# Substitutions in a minibinder against a Brassicaceae repeat protein

The target was the pentacotripeptide-repeat region of a PRORP domain-containing protein from Brassicaceae.

Target sequence: MGEDGVATDSGPYNSLLRAHFRDGDLARSGKLIEEMKSYGCSADASTINIVMDMLSDGRLNKSFLDMLS

Starting minibinder: SKSKKEIISEILRDGAKFVLENDPKEVEKEKESFIKKLKKKYKKAPGIVALFAKAIKKVPAKKLPEFFLIIAILQGDKEAKELAKKAIAKQ

In silico complex, binder last:
């Protein structure tokens, strides 16, 4: 079923981002943010809340930020 | 009238300047004053301001430049991105 599932909005990305964040998988979270950028997906309120939560918990590190550069 | 995207970009630029021009101790002291300025400046977009106010209160001052950087990248706002990068480098 995934062969033609193209995410054209941020909803599916938000769900994956939230899941990787919950699992502590910062590398996949950073990669997903770069994919959102490359596809032109704008941040919505849910995306902003997810990023806020990631940073409030202190889970982001220098290595993660370097990946976004 | 300004679009939601434009208002978000303006807030990002204001926020990035705030964290660039103030060290983390001053940012913690001045968060509420900055939020009041945003509410006054963007009276017609209270939902967007409330979202950023929540983030500014919850995210530690040392991490606010990273918050603005990530959102600026997603917004495609090059000015906010560069300001936030400068704030990170200053730390």
């Amino acid at each position: 079923m995934g062969e033609d599932g193209v995410a054209t909005d941020s909803g599916p990305y938000n769900s994956l981002l939230r899941a990787h964040f919950r699992d502590g998988d910062l590398a996949r979270s950073g990669k997903l943010i770069e994919e959102m950028k490359s596809y032109g997906c704008s941040a919505d309120a849910s995306t902003i809340n997810i990023v806020m939560d990631m940073l409030s918990d202190g889970r982001l590190n220098k290595s993660f930020l370097d990946m976004l550069s | 009238s300004k679009s939601k995207k434009e208002i978000i970009s303006e807030i990002l630029r204001d926020g990035a300047k705030f964290v660039l021009e103030n060290d983390p101790k001053e940012v913690e002291k001045e968060k509420e004053s900055f939020i009041k300025k945003l509410k006054k400046k963007y009276k017609k977009a209270p939902g967007i301001v409330a979202l950023f106010a929540k983030a500014i209160k919850k995210v530690p001052a040392k991490k606010l430049p990273e918050f603005f950087l990530i959102i600026a990248i997603l917004q495609g706002d090059k000015e906010a991105k560069e300001l936030a990068k400068k704030a990170i480098a200053k730390q």

All structures and binding outcomes described here were predicted by computation, and none was measured.

## Candidate 1: E66Y

The E66Y substitution left predicted binding about the same. In the binder's fourth helix, Glu66 lay against the target's Leu55 and Leu65, and tyrosine met the same partners. An aromatic ring might seem a better neighbour for leucines than an acidic side chain, but it brought no evident benefit. The starting design remained the current lead.

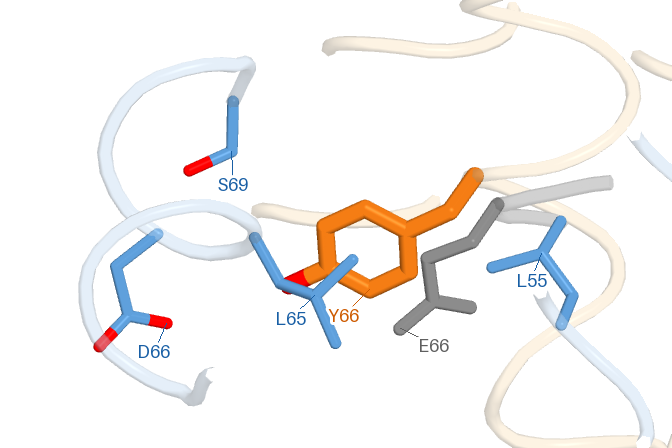
E66Y with the old side chain in gray, the new one in orange, and target residues Leu55, Leu65, Asp66 and Ser69 in blue. Dashes in these pictures mark polar contacts in a single prediction; the text counts only contacts that most of the models share.

## Candidate 2: A55I

With A55I in its third helix, the binder was predicted to bind about as tightly as before. Alanine and isoleucine both touched the target's Met52. Nearby, binder Lys58 lost its salt bridge to target Asp53 and its contacts with Ser56, so any benefit of the added bulk may have been offset. Alanine was retained.

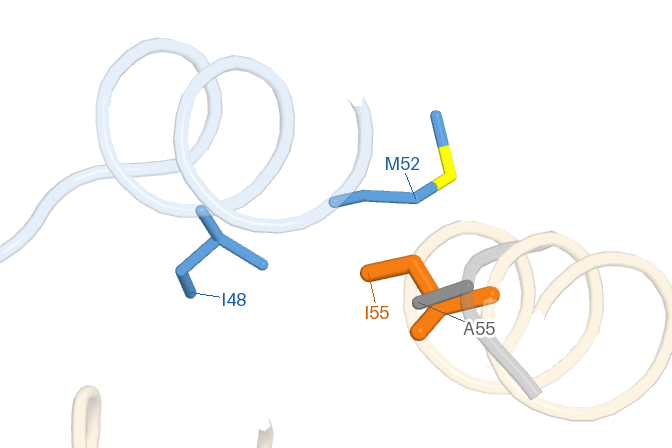
A55I beside the target's Ile48 and Met52.

## Candidate 3: F67L

F67L made no appreciable difference to predicted binding and was set aside. Phe67, in the binder's fourth helix, rested on a hydrophobic patch formed by the target's Ile48, Val51, Met52 and Leu55. Leucine no longer reached Ile48 but covered the rest, which suggested that a somewhat smaller nonpolar side chain could serve here.

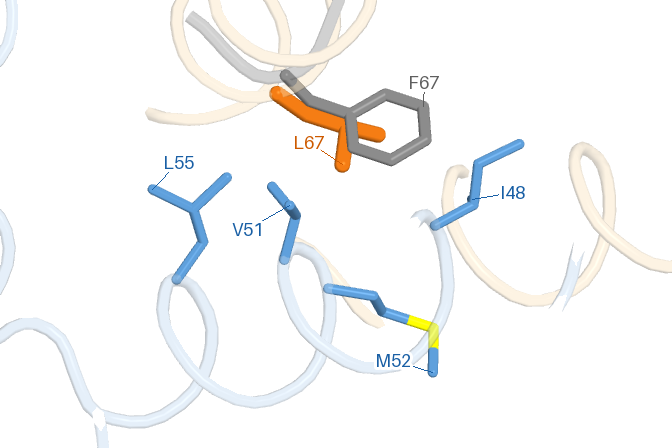
F67L among target residues Ile48, Val51, Met52 and Leu55.

## Candidate 4: F67E

The F67E candidate was predicted to bind far more weakly than the current lead and was dropped. No reliable bound arrangement emerged, so the glutamate's contacts could not be described. A likely reason was the cost of taking a charged group out of water and placing it on the nonpolar target surface that phenylalanine had covered.

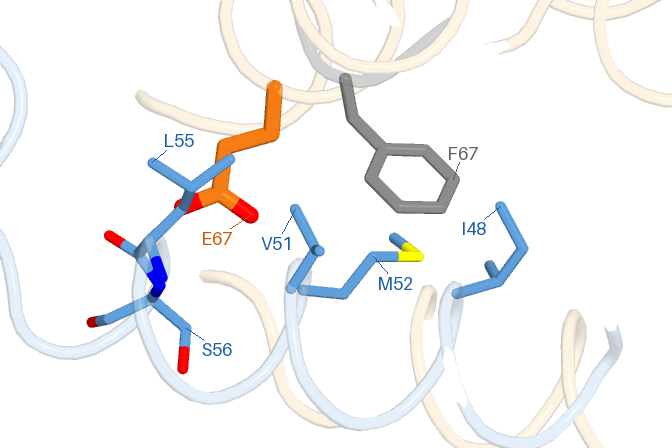
F67E with the target's Ile48, Val51, Met52, Leu55 and Ser56.

## Candidate 5: I71L

Predicted binding held steady with I71L, one turn further along the binder's fourth helix. Leucine has the same size as isoleucine but branches further from the backbone, and it kept the contacts with target Ile48 and Val51. This site appeared to accept either shape, and the current lead kept Ile71.

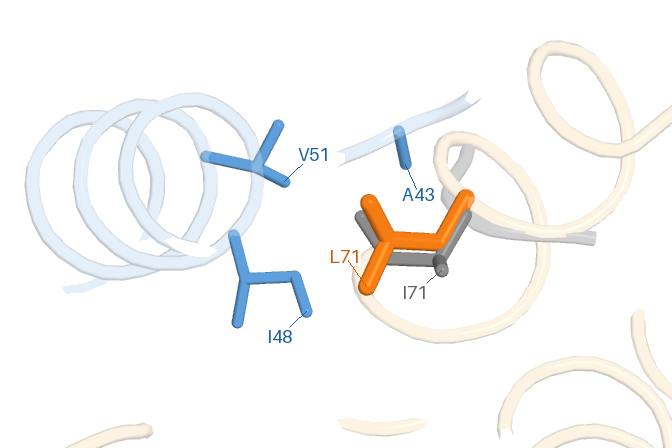
I71L next to target residues Ala43, Ile48 and Val51.

## Candidate 6: K5I

K5I, in the binder's first helix, gave a candidate predicted to bind much like the current lead. Lys5 had no consistent partner on the target, whereas isoleucine settled against Ser42 in a target loop. A small polar residue offers little hydrophobic surface, which may be why the added contact counted for little. The substitution was not kept.

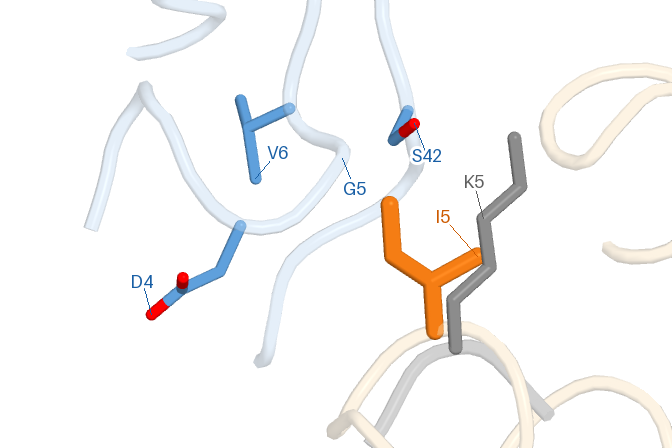
K5I near the target's Asp4, Gly5, Val6 and Ser42.

## Candidate 7: V59H

The binder loop substitution V59H neither tightened nor weakened predicted binding. Histidine preserved valine's packing against target Met52 and Leu55, and added hydrogen bonds to Ser56 and the Met52 backbone. However, neighbouring binder residue Lys58 lost its own contacts with Met52 and Ser56. One set of interactions seemed to have replaced another, and the current lead stayed as it was.

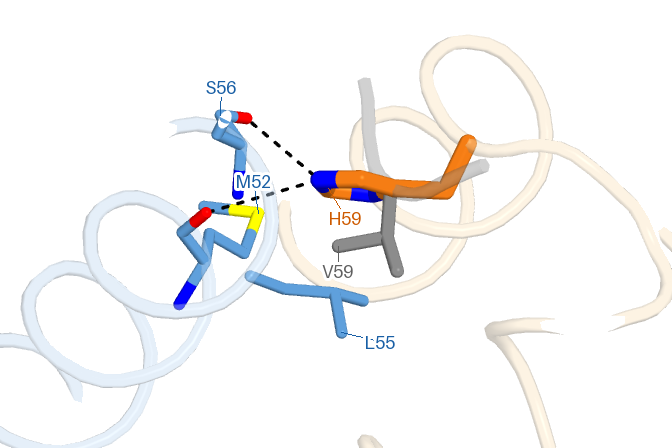
V59H alongside target residues Met52, Leu55 and Ser56.

## Candidate 8: L51T

The L51T candidate was predicted to bind more tightly and became the current lead. From the binder's third helix, threonine touched the target's Ala45 and Ile48, just as leucine had, so the contacts did not explain the gain. One possibility was that a shorter side chain, branched at its beta carbon, fitted more comfortably against the target helix.

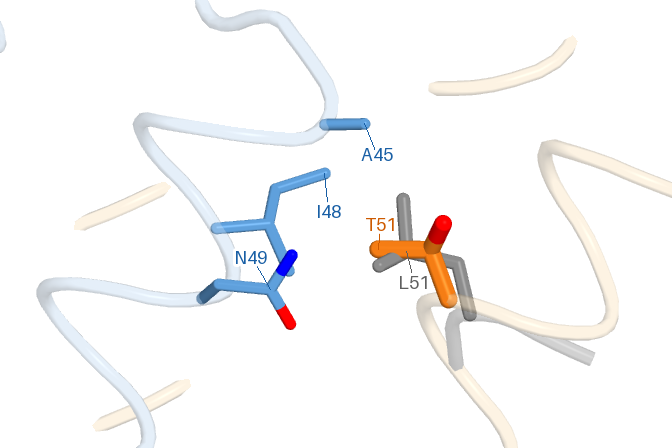
L51T facing the target's Ala45, Ile48 and Asn49.

## Candidate 9: F67L

Made alongside Thr51, F67L again left predicted binding essentially unchanged. Leucine stayed on target Val51 and Leu55 but gave up phenylalanine's contacts with Ile48 and Met52, while binder Ile71 lost touch with Val51. Hydrophobic character seemed to matter more here than complete coverage of the patch. Phe67 remained in the current lead.

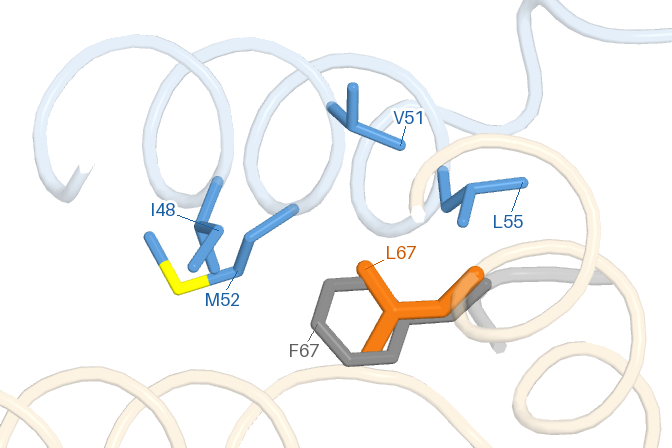
F67L shown with Ile48, Val51, Met52 and Leu55 of the target.

## Candidate 10: L74N

With L74N in its fourth helix, the binder was predicted to bind more weakly. Leu74 had nestled against the target's Ile33 and Met36, while asparagine reached only Met36. Its polar amide was probably a poor match for these nonpolar neighbours, which could do little to replace its hydrogen bonds to water. The substitution was discarded.

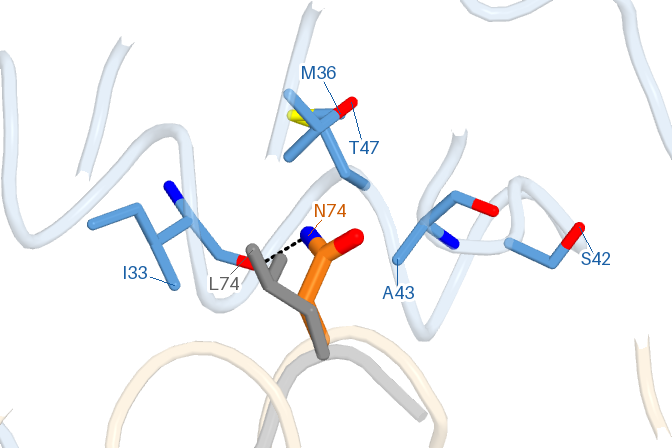
L74N near target residues Ile33, Met36, Ser42, Ala43 and Thr47.

## Candidate 11: L74I

L74I, at the same position, was predicted to make the binder bind more tightly and was carried forward. Isoleucine kept leucine's contacts with target Ile33 and Met36 and also reached Ala43. Next to it, binder Gln75 gained a hydrogen bond to target Ser42 and packing against Ala43, although binder Val59 lost contact with target Leu55. The change in branching may have seated this end of the helix better against the target loop.

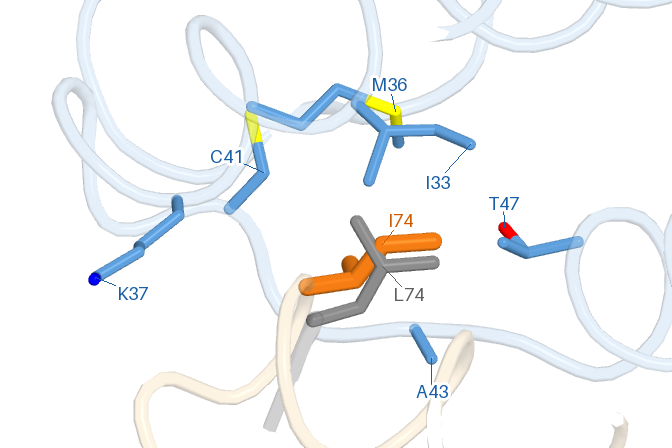
L74I amid target residues including Ile33, Met36 and Ala43.

## Candidate 12: K5I

Adding K5I to the current lead, which now carried L51T/L74I, had no clear effect on predicted binding. In this background, binder Lys5 already touched target Ser42, and isoleucine simply did the same. Elsewhere, binder Val59 regained target Leu55 while binder Gln75 stopped packing against target Ala43. Lysine stayed in place.

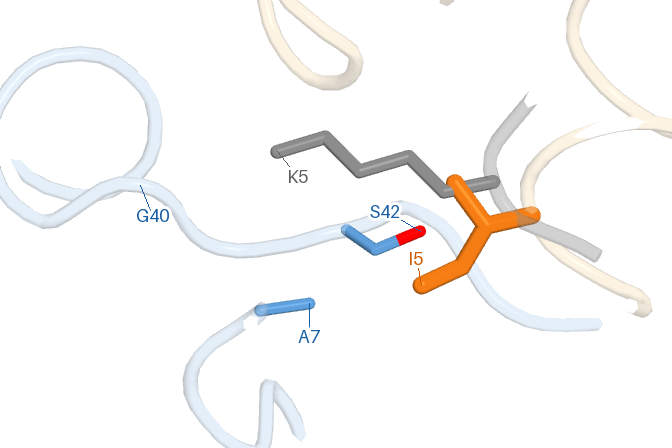
K5I with the target's Ala7, Gly40 and Ser42.

## Candidate 13: K5L

The K5L candidate was predicted to bind more weakly and was not retained. Like lysine and isoleucine, leucine lay against target Ser42. Binder Val59 again recovered target Leu55, but this time binder Gln75 lost its hydrogen bond to Ser42. Because isoleucine had been tolerated, removing the positive charge was an unlikely cause, and leucine's shape may instead have disturbed that hydrogen bond.

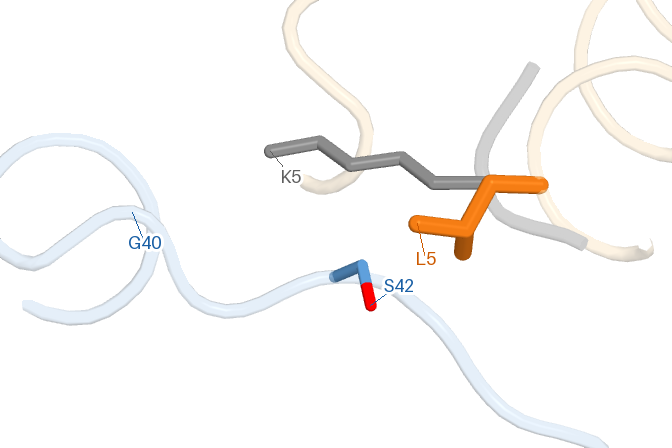
K5L beside target residues Gly40 and Ser42.

## Candidate 14: F67I/I74V

Carrying F67I/I74V, the binder was predicted to bind far more weakly, and neither substitution was kept. Phe67 had covered target Ile48, Val51, Met52 and Leu55, and Ile74 had met target Ile33, Met36 and Ala43, but the new candidate could not be placed on the target with confidence. Shrinking both side chains may have removed too much packing. Neither substitution was tested alone, so their shares of the loss remained unknown.

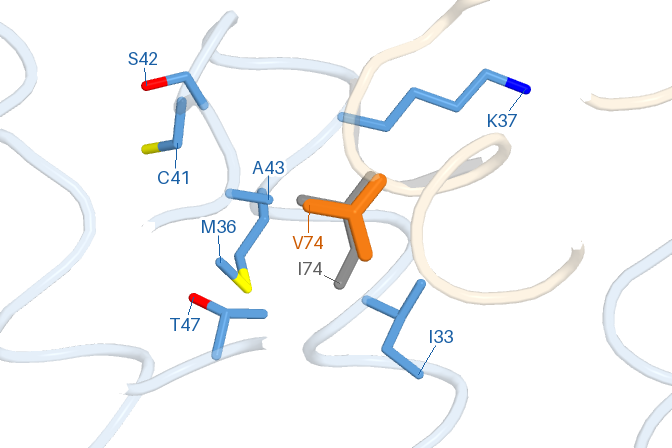
The I74V substitution with nearby target residues, including Ile33, Met36 and Ala43.

## Candidate 15: L69Y

L69Y produced a candidate predicted to bind more tightly, which took over as the current lead. Leu69, in the binder's fourth helix, had made no lasting contact with the target, and tyrosine only grazed the target's Leu65 and Leu68. The longer aromatic side chain may have sheltered the rim of the interface, though such light contact did not fully account for the gain.

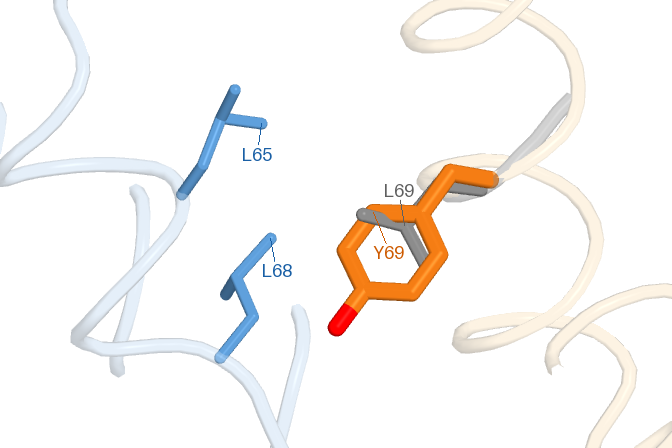
L69Y near Leu65 and Leu68 of the target.

## Candidate 16: S9N/V59L

With S9N/V59L, the binder was predicted to bind more tightly, and both substitutions entered the current lead. Position 9, in the first helix, had no regular target contact as serine or asparagine. In the binder loop, Val59 had touched only target Met52, whereas leucine extended to Leu55 and Ser56 as well. Binder Ile70 also gained target Leu55, while binder Ile74 lost a contact with target Thr47. Broader packing around Leu59 was a plausible explanation, but the effects of the two substitutions were never separated.

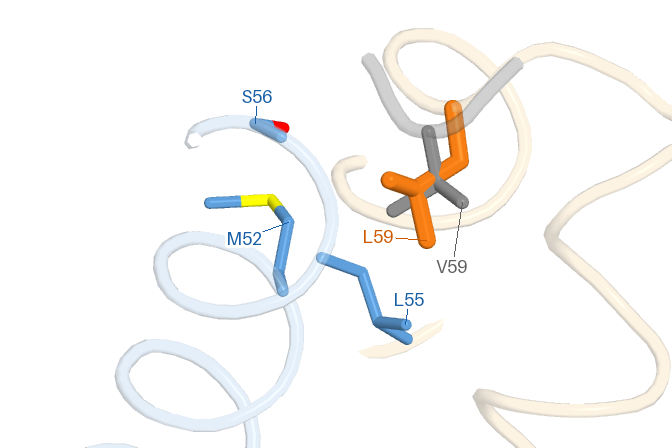
The V59L substitution against the target's Met52, Leu55 and Ser56.

## Candidate 17: K63L

Predicted binding stayed level after K63L, early in the binder's fourth helix. Lysine had only brushed the target's Leu55, and leucine did no more. The position was probably too peripheral for a hydrophobic side chain to bury much surface, and the current lead kept Lys63.

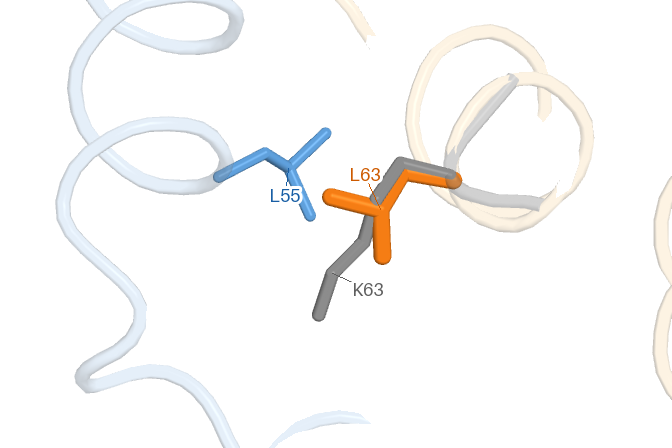
K63L with target residue Leu55.

## Candidate 18: K62E

The charge reversal K62E was predicted to leave binding about where it was. Neither lysine nor glutamate at this position in the binder's fourth helix engaged the target consistently, which fitted the apparent indifference to charge. The substitution was not adopted.

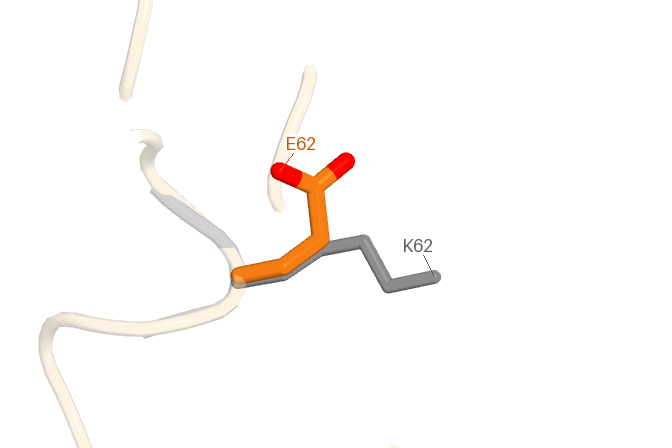
K62E on the binder, with no target residue near enough to be drawn.

## Candidate 19: T51V/K58Q

The T51V/K58Q candidate was predicted to bind about as tightly as the current lead and did not replace it. In the binder's third helix, valine kept threonine's contacts with target Ala45 and Ile48, and glutamine lay against target Met52 as lysine had. Unless opposing effects cancelled, neither the Thr51 hydroxyl nor the Lys58 charge was essential. Valine closely resembles threonine in outline, so the result was consistent with shape mattering at position 51.

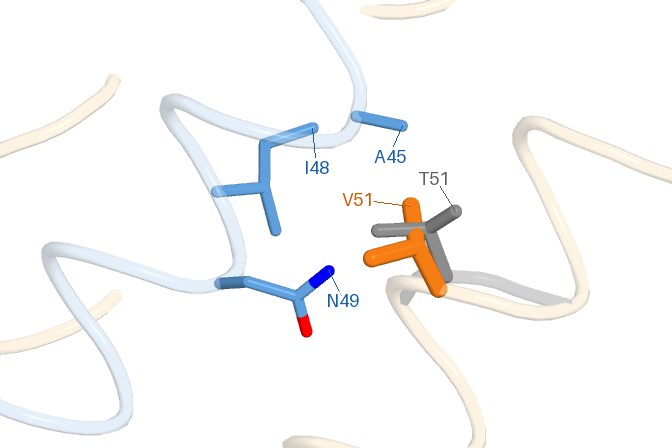
The T51V substitution beside target residues Ala45, Ile48 and Asn49.

## The final design

Candidate 16 was the best design overall. It carried S9N/L51T/V59L/L69Y/L74I, had a confidently modelled interface, and was predicted to bind far more tightly than the starting minibinder.

Final sequence: SKSKKEIINEILRDGAKFVLENDPKEVEKEKESFIKKLKKKYKKAPGIVATFAKAIKKLPAKKLPEFFYIIAIIQGDKEAKELAKKAIAKQ

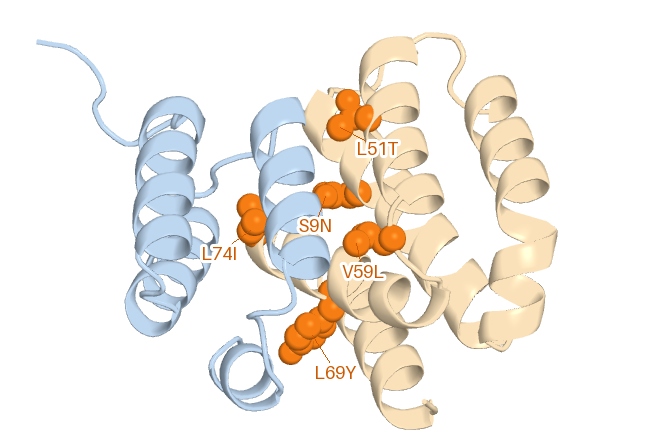
The final complex, with the target in pale blue, the binder in pale orange, and side chains that differ from the start as orange spheres.

## What this target wants from a binder

The predictions favored a largely hydrophobic face built around the binder's fourth helix. Phe67, Ile70 and Ile71 together covered the target's Ile48, Val51, Met52, Leu55 and Leu65, while Ile74 engaged a second patch at Ile33, Met36 and Ala43. Position 67 called for a sizeable nonpolar side chain, either phenylalanine or leucine, and position 71 accepted isoleucine or leucine. Position 74 was more selective, with isoleucine ahead of leucine. Beside it, binder Gln75 supplied a hydrogen bond to the backbone of target Ala43.

Around this core, the predictions favored a compact, beta-branched residue at binder position 51 and tyrosine at position 69. Leucine at position 59, reaching across target Met52, Leu55 and Ser56, was favored in combination with Asn9. The substitutions tried at binder positions 55, 62, 63 and 66 offered no predicted advantage.

The predictions argued against glutamate at position 67, asparagine at position 74, leucine at position 5, and shrinking positions 67 and 74 together. Overall, they favored keeping the target's hydrophobic patches covered with well-fitting nonpolar side chains, since extra hydrophobicity or hydrogen bonds alone did not reliably tighten modelled binding.